Swapping side chains on a nanobody against a multidrug transporter

The target is a multidrug transporter from Bacillota, possibly just one domain of it: MAEYEFKEKDWKLFRAKIGGWQEAYMEKLLEEYKEILSEDIPASKRFWKLEKKIREDQKNPGVLIDDMRRSTMLVNLYSLIGWQVISLEDLSDFSEDLQKKVAWFTGR

The starting nanobody, numbered sequentially along the chain: QVQLVESGGGSVQAGGSLRLSCAASGVTGEIKLMGWFRQAPGKQREFVAAINVSGGSAYYADSVKGRFTITRDNAKNTMYLQMDSLKPEDTAVYYCNAAIIDRSGNLYFYWGQGTQVTVSS

Structure prediction before any mutation:
């Protein structure tokens, strides 16, 4: 497969948007955590269920991206789409070439 | 030079299971993503599943979600696709793929040669 051509404009846009995307996604996670805390089960089971959920959510790019570089932008966008942190509509301001690549590599 | 080699394909009856493997060799850069695509006769190649190496997060096409599981052996640069509850519609050549960043910081995508999966009704 031929290499993908990087555009600095897309990178600057990604840097500008990622914080807002993650905040919005984590608001959704907080609602899920409230549901766990409201379950009619013993407090200790709710505590450990929540701990496990939070630990698993740290693997989600909507919570944490541990490798934020120009070279990793495309792969991070694939993951954000794949995990439904964002949709293709959220990429409408990005270059058309990038939008097509993300759609194809995520099955969207 | 990077090579991806698929294995584990074969013929199975509907409802059966198969496990595909993809071994990467010749890697001198960083693998960031590994995944599976498939191509049925007369159709375009389509996405199946992928796993992000950094966080181990996996995501799936809707058509296979809940039936297929992608995993990676961190020590061996090997990725697996466990395919359960197989349907005739899953019949295709399955290709593994890896996104690798070289030492100059450039991202390249590599493809295997494919392995045939045939699901009989």
């Amino acid at each position: 497969m031929a290499e993908y051509e990087f555009k600095e404009k897309d990178w600057k846009l990604f840097r500008a948007k990622i914080g807002g995307w993650q905040e919005a996604y984590m608001e959704k996670l907080l609602e899920e955590y409230k549901e766990i805390l409201s379950e009619d089960i013993p407090a200790s089971k709710r505590f450990w269920k929540l701990e496990k959920k939070i630990r698993e959510d740290q693997k989600n790019p909507g919570v944490l991206i541990d490798d934020m570089r120009r070279s990793t932008m495309l792969v991070n966008l694939y993951s954000l789409i794949g995990w439904q942190v964002i949709s293709l509509e959220d990429l409408s301001d990005f270059s058309e070439d990038l939008q097509k690549k993300v759609a194809w590599f995520t099955g969207r | 030079q990077v090579q991806l080699v698929e294995s584990g394909g074969g013929s199975v009856q509907a409802g059966g299971s198969l496990r595909l493997s993809c071994a990467a060799s010749g890697v001198t850069g960083e693998i960031k993503l590994m995944g599976w695509f498939r191509q049925a006769p007369g159709k375009q190649r389509e996405f199946v599943a992928a796993i992000n190496v950094s966080g181990g997060s996996a995501y799936y096409a809707d058509s296979v979600k809940g039936r297929f599981t992608i995993t990676r052996d961190n020590a061996k640069n090997t990725m697996y696709l466990q395919m359960d509850s197989l349907k005739p519609e899953d019949t295709a050549v399955y290709y593994c793929n890896a996104a690798i960043i070289d030492r100059s910081g450039n991202l390249y995508f590599y493809w295997g040669q494919g392995t045939q999966v045939t699901v009989s009704s």

Every structure here, and every gain, loss or tie, is a computed estimate rather than a measurement.

The first design combines S54D and Y59V in CDR2, and it ranks far lower than the start. The binder's Tyr59 lies against Tyr78, Ser79, Gly82 and Trp83 of the target, a patch that valine is probably too small to cover. Ser54 grazes the target's Asp66 and Asp67, which could repel a new aspartate. The variant cannot be placed reliably, and either swap could be responsible.

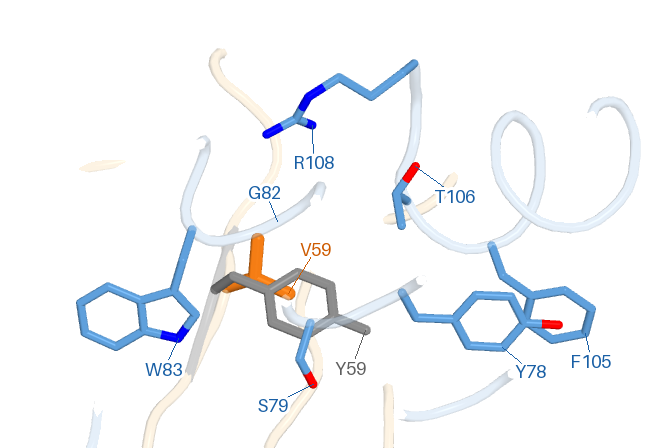
Y59V laid onto the earlier pose near Tyr78, Ser79, Gly82 and Trp83, with the old side chain gray, the new one orange and target residues blue. In every panel, a dashed line is a polar contact in that particular model; the description keeps to bonds found in a majority of the models.

G55R, also in CDR2, leaves predicted affinity about level. Glycine only skims the target's Lys59, whereas arginine hydrogen-bonds to the target's Gln58 backbone, rests on Leu64 and Asp66, and forms a salt bridge with Asp66. Meanwhile the binder's Tyr108 loses its hold on the target's Glu3. The starting sequence remains the template, the design on which further swaps are made.

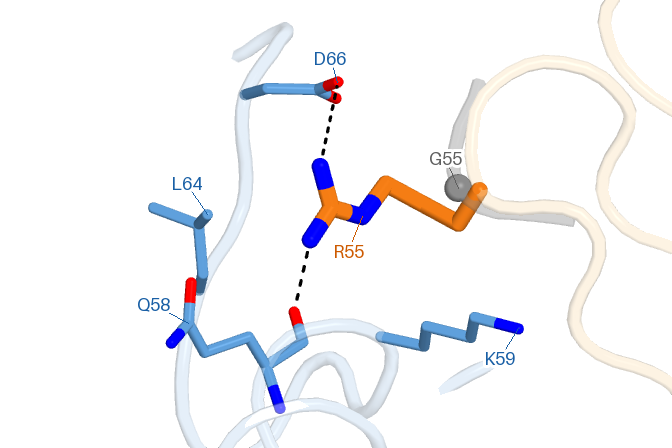
G55R with the target's Gln58, Lys59, Leu64 and Asp66.

In CDR3, I101V brings a large predicted loss. Isoleucine sits against the target's Ser71, and with valine the model finds no dependable pose. The missing methyl group may matter for a close fit, though so small a contact hardly explains so large a drop.

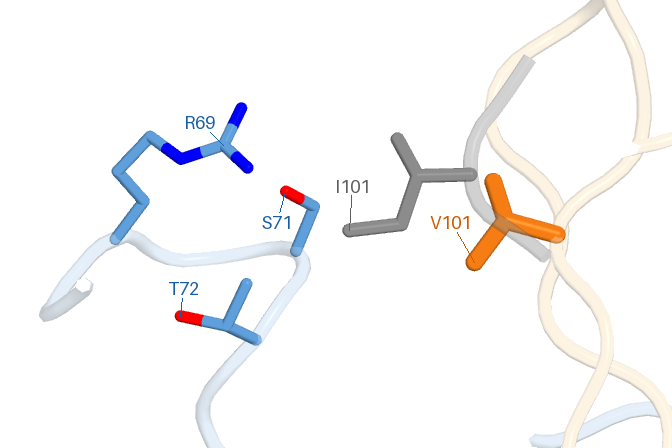
I101V beside the target's Arg69, Ser71 and Thr72.

S57G is favored by the calculation. This CDR2 serine leans on the target's Trp83, while the glycine makes a backbone-to-backbone hydrogen bond with the target's Lys59. Glycine can adopt backbone angles that other residues resist, which may let the loop settle closer. This design becomes the template.

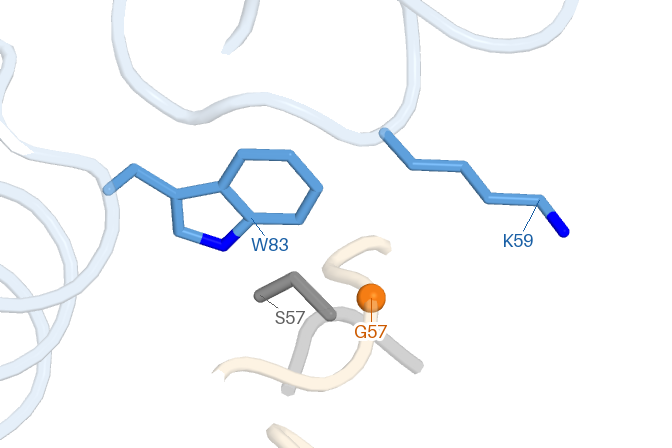
S57G with the target's Lys59 and Trp83.

With Y108T in CDR3, the ranking is essentially unchanged. Tyrosine and threonine both just brush the target's Glu3, suggesting that the ring contributes little. The template keeps Tyr108.

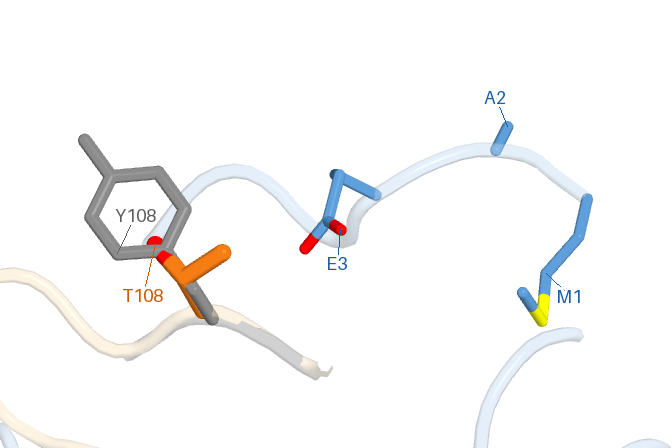
Y108T near the target's Met1, Ala2 and Glu3.

Pairing E30Q in CDR1 with I101S in CDR3 gives a design that is far inferior by the score. Neutral glutamine gives up Glu30's salt bridge to the target's Arg69, and serine scarcely reaches the target's Ser71. The binder's Lys32 also loses its salt bridge to the target's Asp67, and Leu107 leaves the target's Val75. New contacts, including a backbone hydrogen bond from Leu107 to the target's Tyr4, apparently do not compensate. The two swaps' shares cannot be separated.

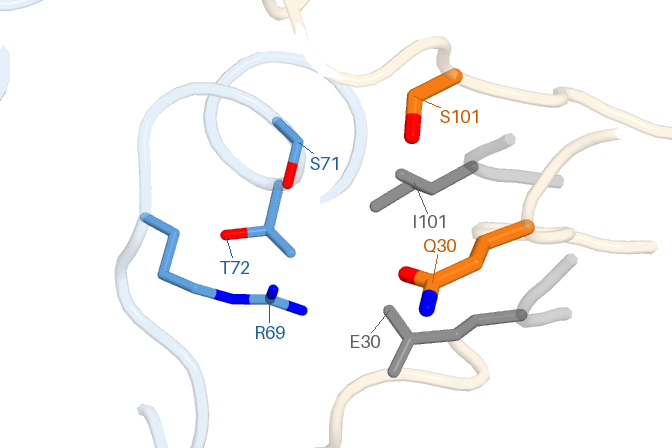
I101S and E30Q with the target's Arg69, Ser71 and Thr72.

Predicted affinity is much lower with L33V. This CDR1 leucine nestles against the target's Val75 and Phe105, and the valine variant has no trustworthy pose. Valine is just as nonpolar, but may be too short to reach both.

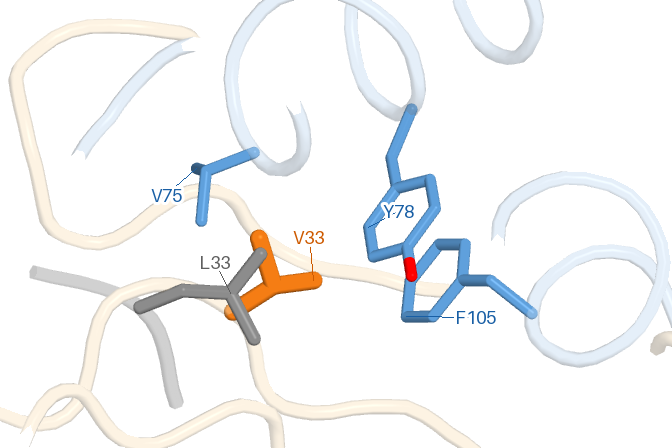
L33V among the target's Val75, Tyr78 and Phe105.

E30D is strongly disfavored by the calculation. Aspartate keeps the negative charge, yet the salt bridge to the target's Arg69 disappears and nothing steady replaces it. The binder's Phe47 also comes off the target's Phe105. Glutamate's extra methylene seems necessary to deliver the charge to its partner.

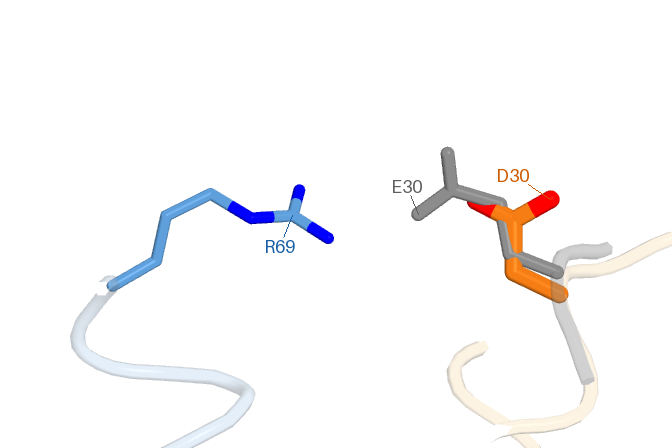
E30D and the target's Arg69.

Back in CDR2, A58T ranks much lower than the template. Either side chain only grazes the target's Trp83. Elsewhere, the binder's Tyr59 loses the target's Tyr78, and Asn97 replaces Phe47 against the target's Phe105. A larger residue may disturb its neighbors, but the local contacts offer no explanation.

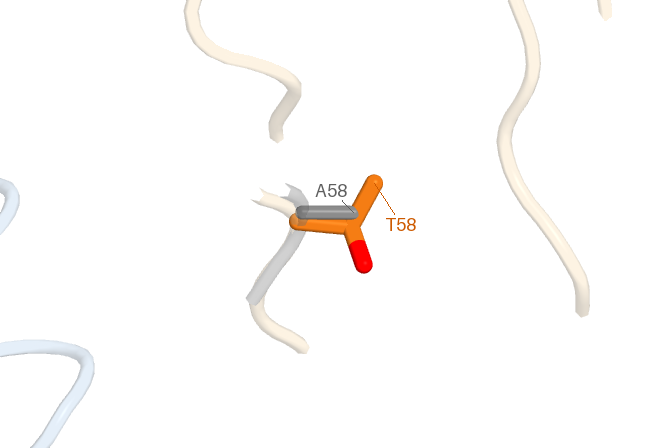
A58T, with no target residue close enough to draw.

G55R, now on the template carrying Gly57, yields a predicted gain. Here Gly55 has a backbone hydrogen bond to the target's Asp66. Arginine instead bonds to the target's Gln58 backbone and lies along Leu64 and Asp66, this time without a salt bridge. The same swap was neutral earlier, so its value appears to depend on the surrounding loop. Arg55 joins the template.

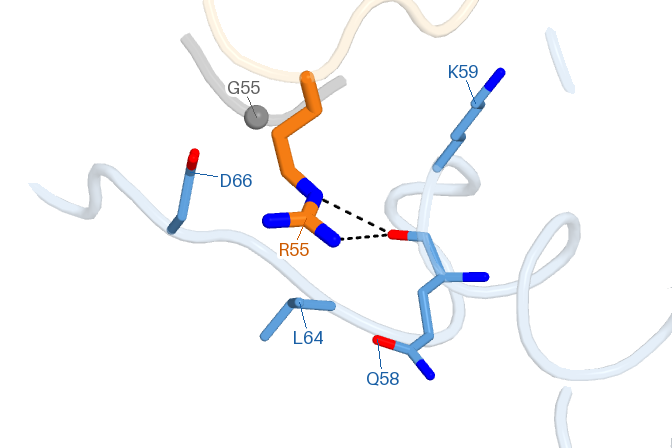
G55R on the Gly57 template, with the target's Gln58, Lys59, Leu64 and Asp66.

A58D is inferior by the score. Like alanine, aspartate makes only glancing contact with the target's Trp83, so the contacts do not account for the drop. Both larger residues tried here fall behind, and Ala58 stays.

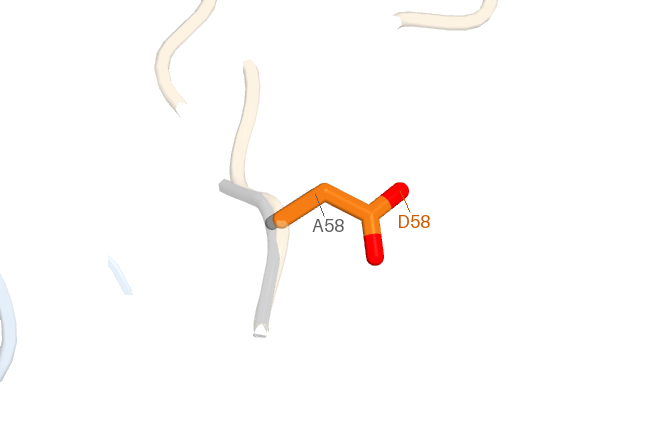
A58D, with no target residue within drawing range.

The CDR1 swap K32N lowers predicted affinity. Lysine forms a salt bridge with the target's Asp67, despite sitting near the like-charged Arg69. The shorter, neutral asparagine only skims the target's Asp67, Thr72 and Val75. The salt bridge seems to be worth more than relief from that repulsion.

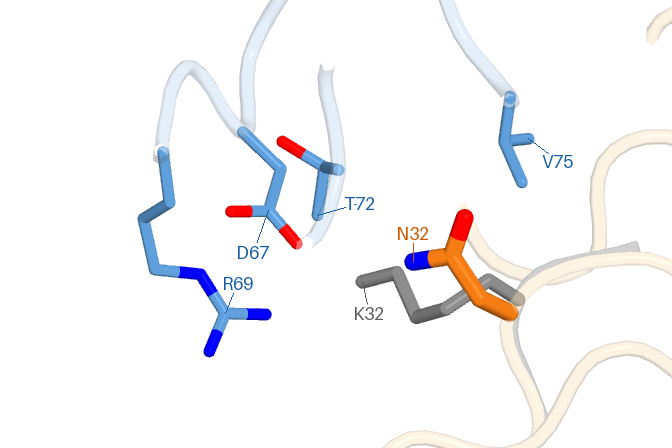
K32N with the target's Asp67, Arg69, Thr72 and Val75.

Together, Y59F and the CDR3 swap L107M are disfavored by the calculation. Phenylalanine keeps all of tyrosine's partners and adds the target's Phe105. Methionine retains the target's Leu74 but loses Val75, while the binder's Ile101 and Phe109 pick up the target's Thr72 and Lys101, respectively. The cost could come from the lost Val75 contact or the missing tyrosine hydroxyl, since neither swap is tested alone.

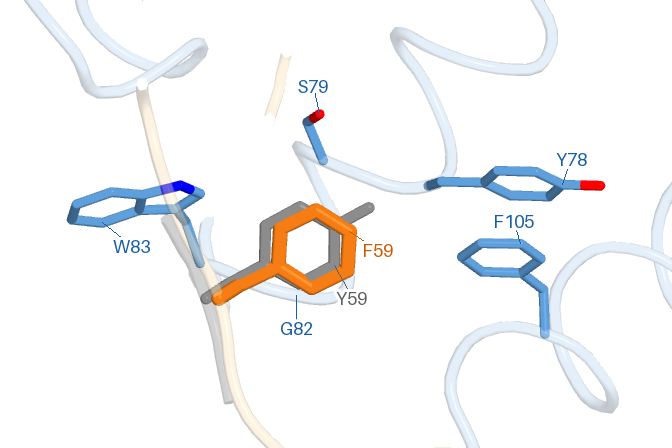
Y59F against the target's Tyr78, Ser79, Gly82, Trp83 and Phe105.

A design with R55L and the CDR3 swap G105D is superior by the score. Leucine drops the hydrogen bond to the target's Gln58 but stays against Leu64 and Asp66, so nonpolar bulk may be enough there. The binder's Gly105 hardly meets the target's Ser71, whereas aspartate hydrogen-bonds to it and forms a salt bridge with the target's Arg69. Both changes are chemically plausible, and neither can take sole credit. Both enter the template.

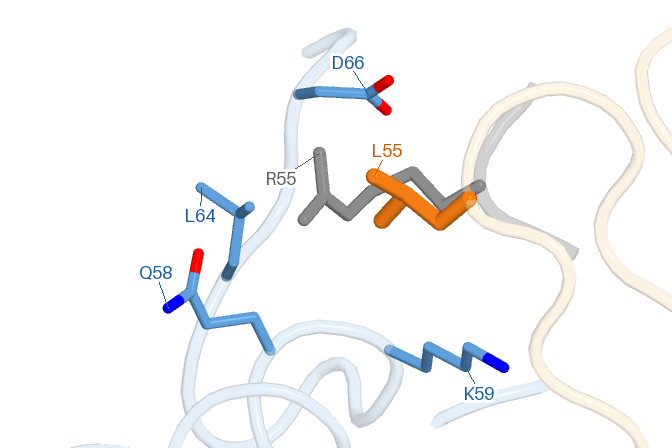
R55L with the target's Gln58, Lys59, Leu64 and Asp66.

L33Y comes out as a predicted loss. Tyrosine keeps the target's Val75 but trades Phe105 for Tyr78. The binder's Phe109 gains the target's Leu74, while Lys32 sits less snugly on the target's Asp67 and Leu107 slips off Val75. The ring may be too bulky for this spot.

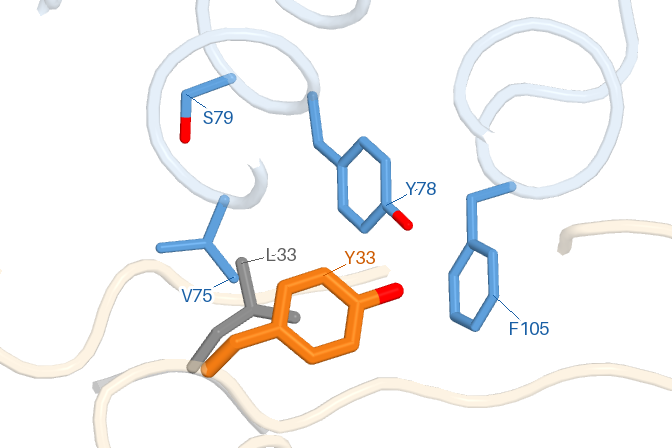
L33Y among the target's Val75, Tyr78, Ser79 and Phe105.

L33I ranks lower than the template. Isoleucine holds the target's Val75 but misses Phe105, and the binder's Tyr59 loses the target's Tyr78, although Phe109 again gains Leu74. With valine, tyrosine and isoleucine all behind leucine, shape appears to matter here beyond simply being hydrophobic.

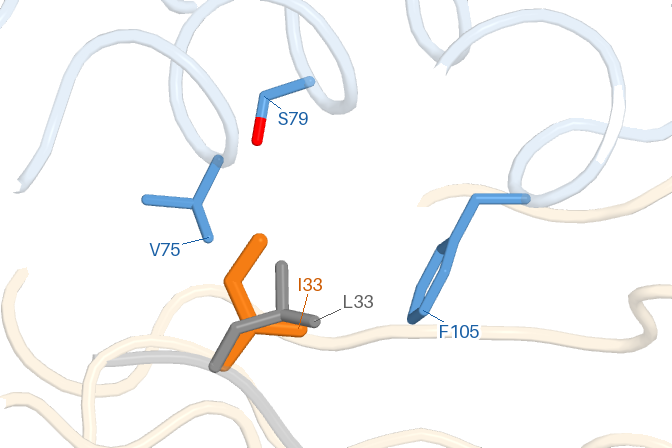
L33I near the target's Val75, Ser79 and Phe105.

The best design overall carries G55L, S57G and G105D. It ranks far higher than the start, and its interface is predicted with confidence.

Its sequence is: QVQLVESGGGSVQAGGSLRLSCAASGVTGEIKLMGWFRQAPGKQREFVAAINVSLGGAYYADSVKGRFTITRDNAKNTMYLQMDSLKPEDTAVYYCNAAIIDRSDNLYFYWGQGTQVTVSS

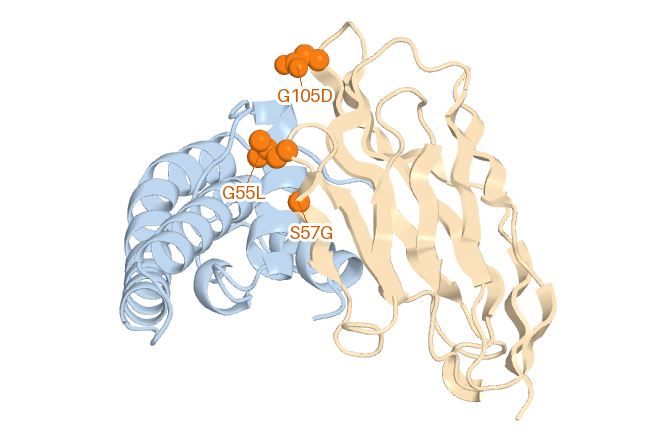
The final complex, with the target pale blue, the binder pale orange and side chains that differ from the start as orange spheres.

The predictions favor a binder that covers this target's nonpolar helical surface with well-fitted side chains. That means leucine at binder position 33 for the target's Val75 and Phe105, and isoleucine at 101 for Ser71. Tyr59 over the target's Tyr78 to Trp83 patch and Leu107 on Leu74 and Val75 look worth keeping, though they were only changed in pairs. The binder's Phe37, Phe47, Phe109 and Trp111, never varied, add aromatic contacts around the target's Trp104 and Phe105.

At the target's charged loop, the predictions favor opposite charges with enough reach: Glu30 for Arg69 and Lys32 for Asp67. They also favor glycine at binder position 57, and Leu55 against the target's Leu64 together with Asp105 facing Arg69 and Ser71. Position 108 tolerates a smaller residue. The swaps to avoid, by these calculations, are those that shorten side chains 30, 32 or 101, reshape Leu33 or enlarge Ala58, however conservative they look.